User: The target is a DUF2262 domain-containing protein from Bacteroidota, possibly a single domain. The site is mostly strands, with adjoining loops, and the binder is an antibody Fv.

Target: MGIFGNLFGSKKLKTTDSDFGEIESFSTRGNDVGWQVNKRFLNCNIEILIAGNKDGISENQKRILLNALNNETEIKSESEKALKEPFENAEIEFVSIEEHFELKGISVGDEGFEMAFQEKEGQNNFFNVHFENNKQVGVSIDG

Starting design: VH: QVQLQQSDAELVKPGASVKISCKASGYTFKFFKIHWVKQKPEQGLEWIGYIIPRIGLAKYNEKFKGKATLTADKSSSTAYMQLNSLTSEDSAVYFCKMNSVQYWGQGTTLTVSS VL: DIVMTQSQKFMSTSLGNRVSVTCKASQNINSFLAWFQQKPGQSPKTLIYSASKRYSGVPDRFTGSGSGTDFTLTINNVQSEDLAEYFCQQLNGYSRTFGGGTKLEIK

Structure prediction before any mutation:
């Protein structure tokens, strides 16, 4: 893999992953390479961002991601548990994920992943739901 | 309440690198995105990118790819931005922010002078 | 990335007047837009989110409008403390680009 065209702006790397086909970098920083995969998940078109290296996506990262993508019902249920709590605390009715949020992406690391749900109303904040072993382990709200 | 404390002002020469720190107080630092913003008086505010400390993933504005490197240390609740190959165009105030609408650091002034 | 354009860099007005600051996005961002106020020597402060909703503690004289690509911040009954620079920021997805800013001068 060569670096192309410093003269013409940002460089993108490409590699072939055995499970995701041809994938493309969105960032490079020495050996650290962020890889992007576009998928449909929870009835949304999403960006999947993976904190890999110049050799691609690790086997562990692929296992984490595939385990999530292949268990959509479980992921949705766990997401609802995390997303409902702020509504209950504010005494606001939670109708459904689809009614309140648009899933924008998944970010994958070595220990788990984050799902970024953006509010359709309100402050347009992200509700970031963090996962380990397909169970939610934390939520942050940011804009 | 979350507070963001940035490192002190820097005066550096062209071609050097600098690393600006942003220390947060709070239990959930690792679950938040930490954003970085550049401000020059005549050019306004420019979003540089963010890092997700728990994931270790950073995403950058296209303009700053190759210029900025974002990292985080979860154990010290500190995010870092390294700027490389400095030129006078990099002289600016740099802000970190957690929860992009509420929590801004105080800013770090970088002066690149030959 | 989505480019945000504030075509007027400077505006001048008098106390009590009405001013409008405009912001244009290079592509549709629905209502994913915020407005910030920055006074000299201070960090930016949120005024408006979701294009039209005032942030807590922001006076009623600040209103936001628009959707899609064209957005406006209107300041009614301008006060001396409104001397500041005003920025829009798109919030559509992960990238968070800002407009170039509009400096408001009070005569």
């Amino acid at each position: 893999m060569g670096i192309f065209g410093n003269l013409f702006g940002s460089k993108k790397l490409k590699t072939t992953d055995s499970d995701f086909g041809e994938i493309e970098s969105f960032s490079t920083r020495g050996n650290d390479v962020g890889w992007q995969v576009n998928k449909r998940f929870l009835n949304c078109n999403i960006e999947i961002l993976i904190a890999g290296n110049k050799d691609g996506i690790s086997e562990n990262q692929k296992r984490i991601l595939l385990n999530a993508l292949n268990n959509e019902t479980e992921i949705k249920s766990e997401s609802e548990k995390a997303l409902k709590e702020p509504f209950e605390n504010a005494e606001i009715e939670f109708v459904s994920i689809e009614e309140h949020f648009e899933l924008k992406g998944i970010s994958v690391g070595d220990e788990g992943f984050e799902m970024a749900f953006q509010e359709k109303e309100g402050q347009n904040n992200f509700f970031n739901v963090h996962f380990e072993n397909n169970k939610q382990v934390g939520v942050s709200i940011d804009g | 309440q979350v507070q963001l404390q940035q490192s002190d002002a820097e005066l550096v020469k062209p071609g050097a690198s600098v690393k600006i720190s942003c220390k947060a107080s709070g239990y959930t630092f690792k679950f938040f995105k930490i954003h970085w913003v550049k401000q020059k008086p005549e050019q306004g505010l420019e979003w540089i990118g963010y890092i997700i400390p728990r994931i270790g993933l950073a995403k950058y504005n296209e303009k700053f790819k190759g210029k900025a490197t974002l990292t985080a240390d979860k154990s010290s609740s500190t995010a870092y931005m390294q700027l490389n190959s400095l030129t006078s165009e990099d002289s600016a105030v740099y802000f970190c922010k957690m929860n992009s609408v509420q929590y801004w650091g105080q800013g770090t002034t970088l002066t690149v002078s030959s | 990335d989505i480019v945000m354009t504030q075509s007027q860099k400077f505006m001048s007005t008098s106390l009590g007047n009405r001013v409008s600051v405009t912001c244009k996005a290079s592509q549709n961002i629905n209502s994913f837009l915020a407005w910030f106020q920055q006074k000299p020597g201070q960090s930016p402060k949120t005024l408006i989110y979701s294009a039209s909703k005032r942030y807590s503690g922001v006076p009623d004289r600040f209103t936001g409008s628009g959707s899609g690509t064209d957005f406006t911040l209107t300041i009614n009954n301008v006060q001396s403390e409104d001397l500041a620079e005003y920025f829009c920021q798109q919030l559509n997805g992960y990238s968070r680009t800002f407009g170039g800013g509009t400096k408001l001068e009070i005569k």

Expert: Every structure and outcome here, however plausible, is computed rather than measured. H: and L: mark the binder's heavy and light chains, each numbered sequentially; unprefixed residues are the target's.

User: What does L:R96Y do in CDR-L3?

Expert: The arginine rests against F126 and hydrogen-bonds to the G143 backbone. The change ranks worse. Tyrosine finds no steady contact, suggesting that a rigid ring cannot replace arginine's flexible, charged reach.

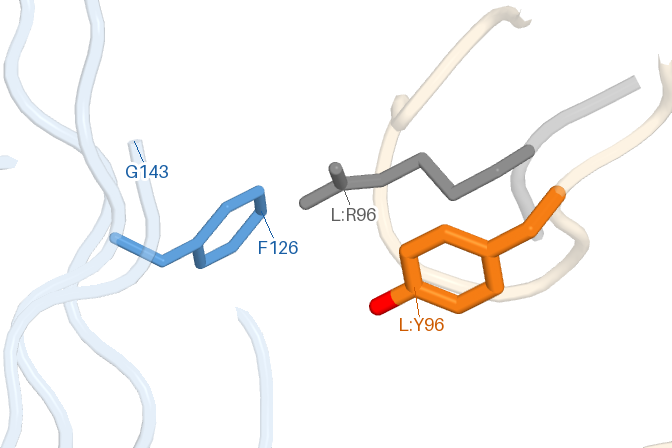
L:R96Y near F126 and G143, with the old side chain gray, the new orange and target residues blue. Throughout, dashed lines are the polar contacts of just the one model drawn; the text counts only contacts that most of the models share.

User: And L:K53N with L:G93A?

Expert: L:K53 in CDR-L2 grazes G122, while the L:G93 backbone in CDR-L3 hydrogen-bonds to Q118. This pair ranks better and becomes the working design. Asparagine still grazes G122 and alanine loses the Q118 bond, but neighboring L:Y94 leaves G105, meets F126 and bonds to N128. That shift may explain the gain, though neither change is isolated.

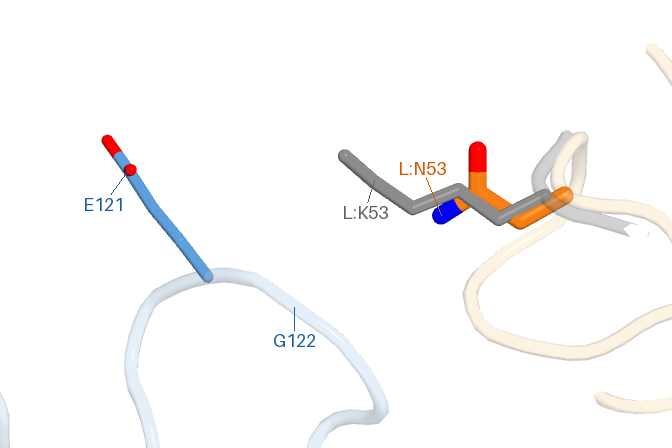
L:K53N beside E121 and G122.

User: How about H:A58V with L:S50L?

Expert: H:A58 in CDR-H2 skims F26 and S27; L:S50 in CDR-L2 hydrogen-bonds to N124 and the G122 backbone. The step ranks far worse, with no reliable pose. Leucine's side chain cannot make those bonds, but either change could be responsible.

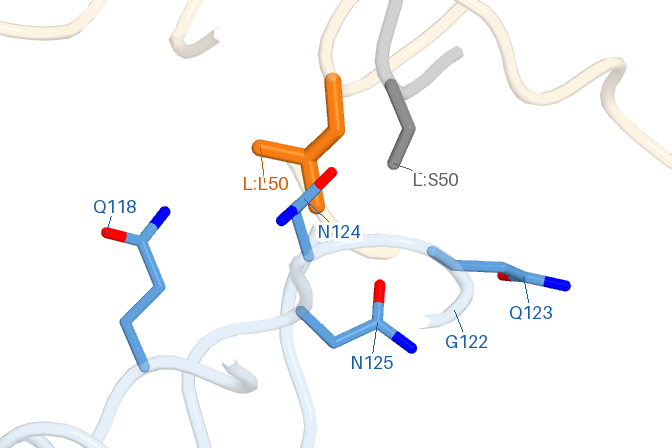
L:S50L overlaid on the earlier pose, near G122 and N124.

User: What of H:K30H and H:F31Q in CDR-H1?

Expert: H:K30 brushes H130. H:F31 lies against H130, V137 and G138, its backbone bonding to H130 and S140. Together the changes rank far worse, leaving the binder's placement uncertain. Lost aromatic packing is a plausible cause.

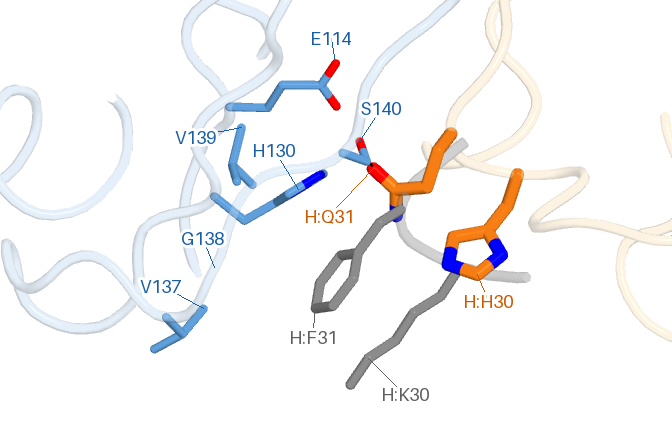
H:F31Q and H:K30H near H130, V137 and G138.

User: And H:F31K with L:A93G?

Expert: H:F31 covers that same patch, while L:A93 has no steady partner. This ranks far worse and yields no dependable pose. Since the starting design accommodates the glycine, suspicion falls on replacing the ring with a charged chain.

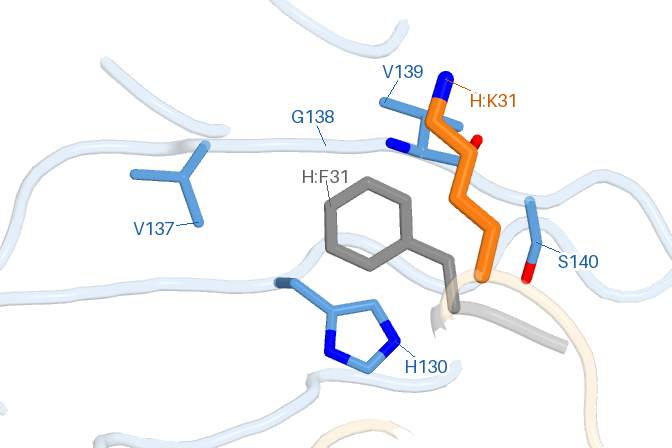
H:F31K overlaid on the earlier pose, near H130 and V137.

User: What happens with H:L57P?

Expert: This CDR-H2 leucine nestles among F26, L49, I50 and A51. Proline ranks far worse, without a convincing pose. It probably fits this hydrophobic patch poorly and may distort the loop.

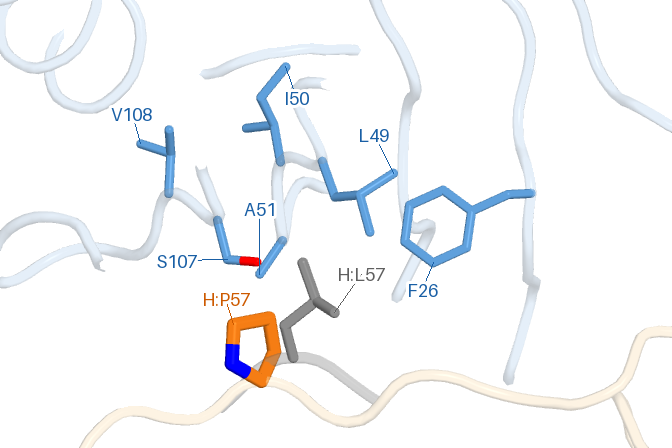
H:L57P overlaid on the earlier pose, near F26 and L49.

User: And L:R96F?

Expert: In the working design, the arginine only brushes F126 and G143. Phenylalanine ranks far worse, and no trustworthy pose emerges. Such light contacts don't explain the drop, though losing the charge may matter.

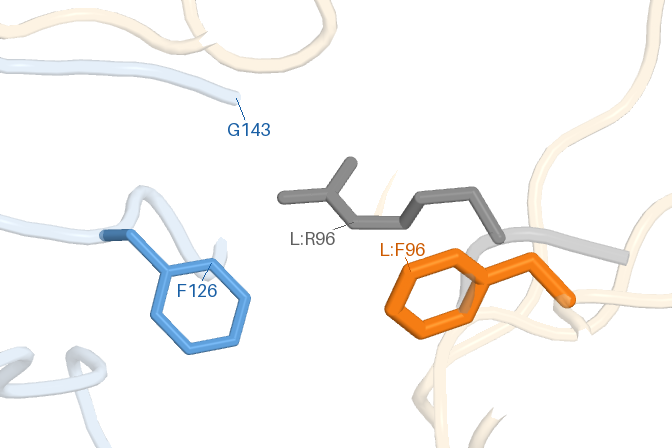
L:R96F overlaid on the earlier pose, near F126 and G143.

User: What about L:S50I with L:R96K?

Expert: The serine bonds to G122 and N124; the arginine skims F126 and G143. The result ranks far worse, its pose unresolved. Keeping the positive charge is insufficient here, but the lost serine hydroxyl could equally be at fault.

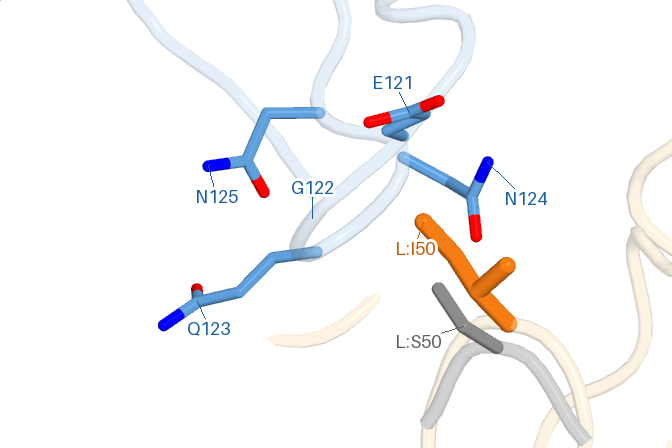
L:S50I overlaid on the earlier pose, near G122 and N124.

User: And H:R54F with L:A93G?

Expert: H:R54 in CDR-H2 forms a salt bridge with E132, leans on H130, and hydrogen-bonds to it and the F131 backbone. L:A93 lacks a stable contact. This step ranks far worse, with no credible placement. Phenylalanine's inability to supply those polar interactions is the likelier cause.

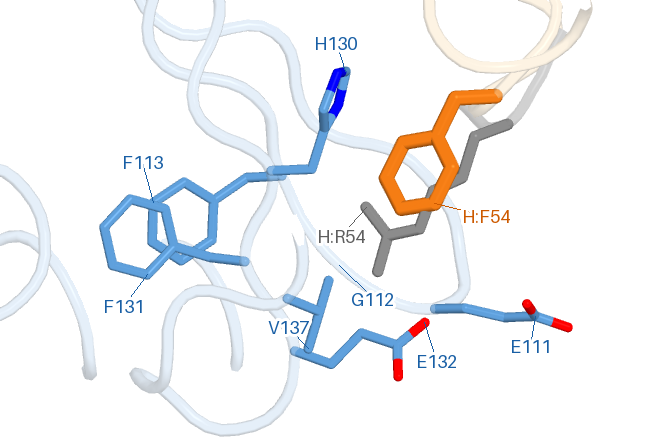
H:R54F beside H130, F131 and E132.

User: How do H:F32Y and H:K33R fare?

Expert: In CDR-H1, H:F32 touches S140 and H:K33 forms a salt bridge with E114. The pair ranks better and joins the working design. Both contacts persist, and H:R33 adds a hydrogen bond to N128, although L:F32 leaves Q118. Arginine's broad tip may help by spanning E114 and N128, but the tyrosine could contribute too.

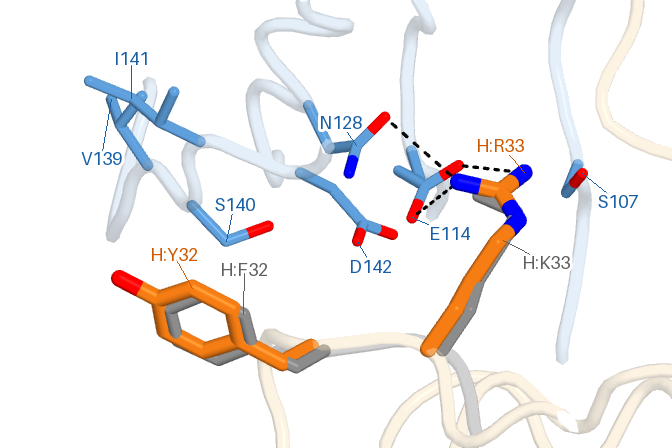
H:K33R and H:F32Y near E114, N128 and S140.

User: What does H:I55T do?

Expert: This CDR-H2 isoleucine sits against S107, V108, F113 and E114. Threonine ranks far worse. It bonds to S107 and touches V108 and G109, but gives up F113 and E114, while H:R33 loses N128. New polar contacts apparently cannot repay the lost nonpolar bulk.

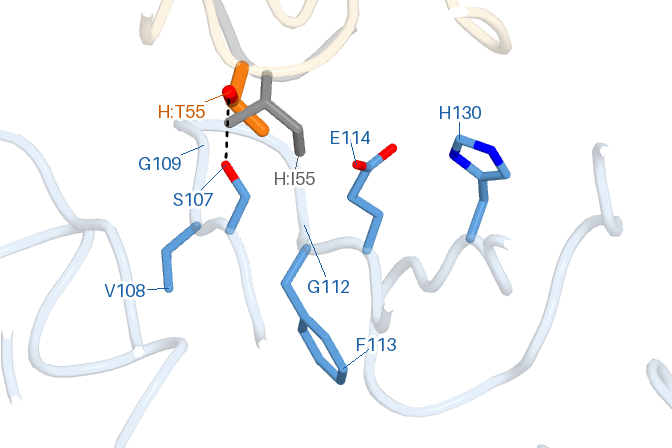
H:I55T among S107, V108, G109 and F113.

User: And H:L57Y with H:S100T?

Expert: The leucine contacts F26, L49, I50 and A51; H:S100 in CDR-H3 grazes D142 and G143. The combination ranks far worse. Threonine remains peripheral, while tyrosine reaches G34 but loses F26 and I50. The H:K59 salt bridge to E47 also goes, so the larger ring may displace its surroundings.

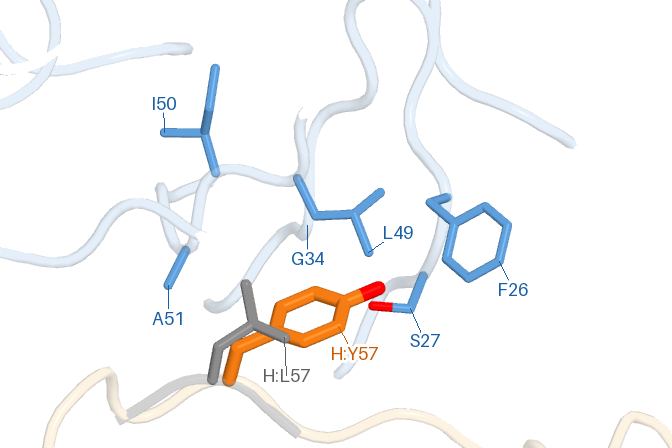
H:L57Y near F26, G34 and L49.

User: What about H:L57W alone?

Expert: Leucine again starts on the patch around F26 and L49. Tryptophan ranks far worse, despite keeping those partners, reaching G34 and bonding to the V108 backbone. Framework residue H:T69 loses R29, hinting that extra bulk disturbs the wider fit.

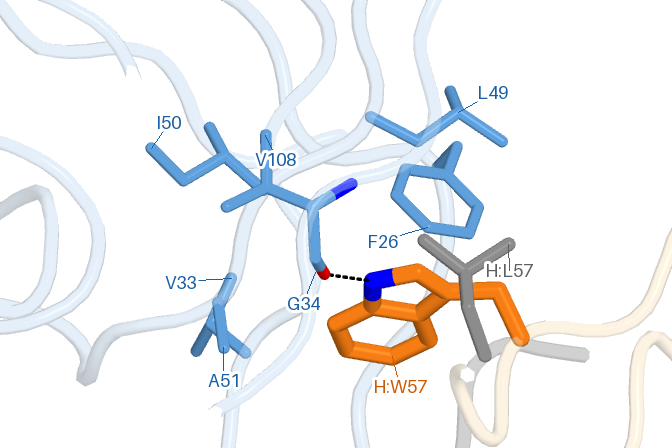
H:L57W near F26, L49 and V108.

User: And L:L91Y?

Expert: This CDR-L3 leucine bonds to Q118 through its backbone. Tyrosine ranks better and enters the working design. It lies against N125 and G143 and hydrogen-bonds to the Q123 backbone, while its own backbone bonds to N125. L:N53 also gains a bond to Q123. A ring with a polar tip seems to suit this polar loop.

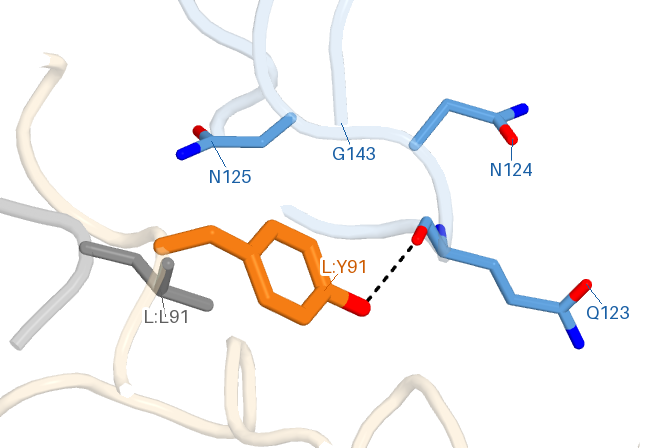
L:L91Y beside Q123, N125 and G143.

User: How about H:I55G with L:S50N?

Expert: The isoleucine meets S107, V108, F113 and E114; the serine now rests on Q123. These changes rank far worse. Asparagine keeps Q123, but glycine scarcely reaches the target, and H:R54 loses its H130 bond. As with threonine, lost packing probably matters most.

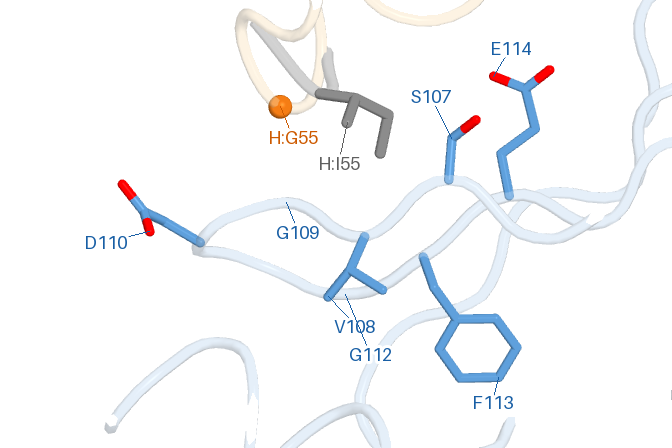
H:I55G near S107, V108 and F113.

User: And H:Y50H with L:Y94W?

Expert: H:Y50 in CDR-H2 brushes L49; L:Y94 contacts F126 and D142 and bonds to N128. The pair ranks about the same, so the working design stays. Histidine has no steady contact, and tryptophan keeps the packing without the N128 bond, suggesting that the ring matters more than the hydroxyl.

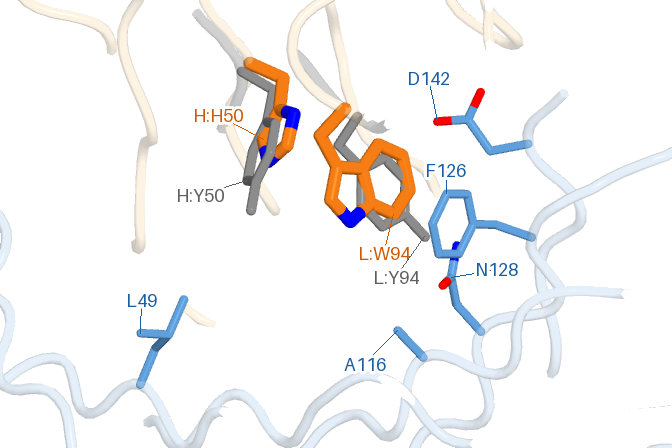
L:Y94W and H:Y50H near L49, F126 and D142.

User: What of H:R33N with L:Y94H?

Expert: The arginine engages E114 and N128, and the tyrosine F126, N128 and D142. This step ranks far worse, and the pose changes. Asparagine bonds to I141 and D142 instead, while histidine merely grazes F26. Losing both the salt bridge and the ring's packing plausibly unseats the binder.

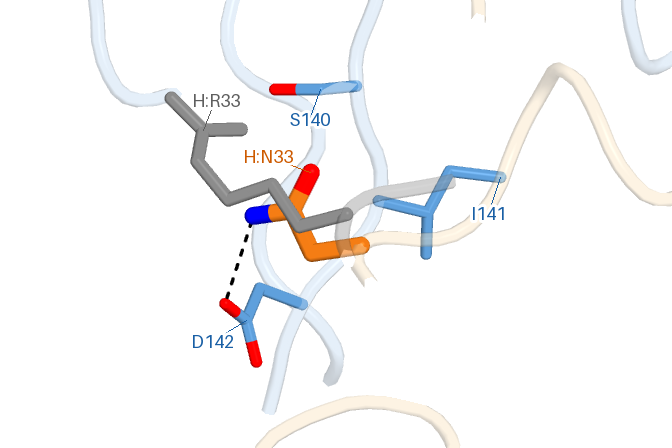
H:R33N near I141 and D142, with the old binder overlaid on the new pose.

User: Which design is best overall?

Expert: The one carrying H:F32Y, H:K33R, L:K53N, L:L91Y and L:G93A. It ranks far better than the start, with a confidently predicted interface.

Final design: VH: QVQLQQSDAELVKPGASVKISCKASGYTFKFYRIHWVKQKPEQGLEWIGYIIPRIGLAKYNEKFKGKATLTADKSSSTAYMQLNSLTSEDSAVYFCKMNSVQYWGQGTTLTVSS VL: DIVMTQSQKFMSTSLGNRVSVTCKASQNINSFLAWFQQKPGQSPKTLIYSASNRYSGVPDRFTGSGSGTDFTLTINNVQSEDLAEYFCQQYNAYSRTFGGGTKLEIK

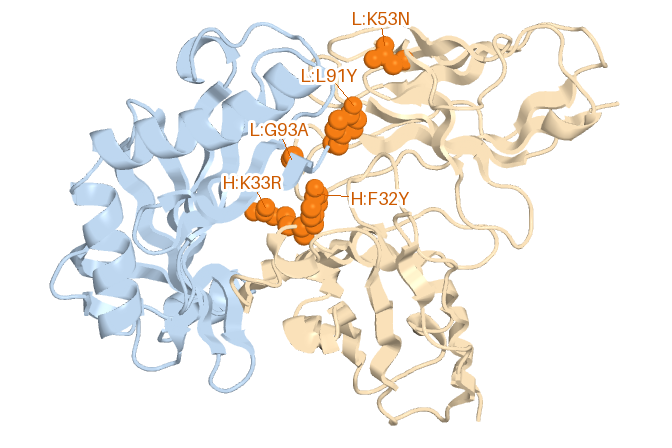
The final complex, with the target pale blue, the binder pale orange and changed side chains as orange spheres.

User: What does this target want from a binder?

Expert: The predictions favor closely fitted aliphatic side chains in CDR-H2: H:I55 against V108 and F113, and H:L57 against F26 and L49. They favor rings at H:F31 over H130, L:Y91 beside N125 and L:Y94 against F126. Arginines supply the polar links: H:R33 to E114 and N128, H:R54 to H130 and nearby backbone, and L:R96 to D142 and G143.

The changes to avoid are shrinking H:I55, putting proline or large rings at H:L57, and making L:R96 aromatic. Paired changes also argue, less firmly, against polar replacements for H:F31, bulky hydrophobic ones for L:S50, and giving up the positive charge at H:R33 or H:R54.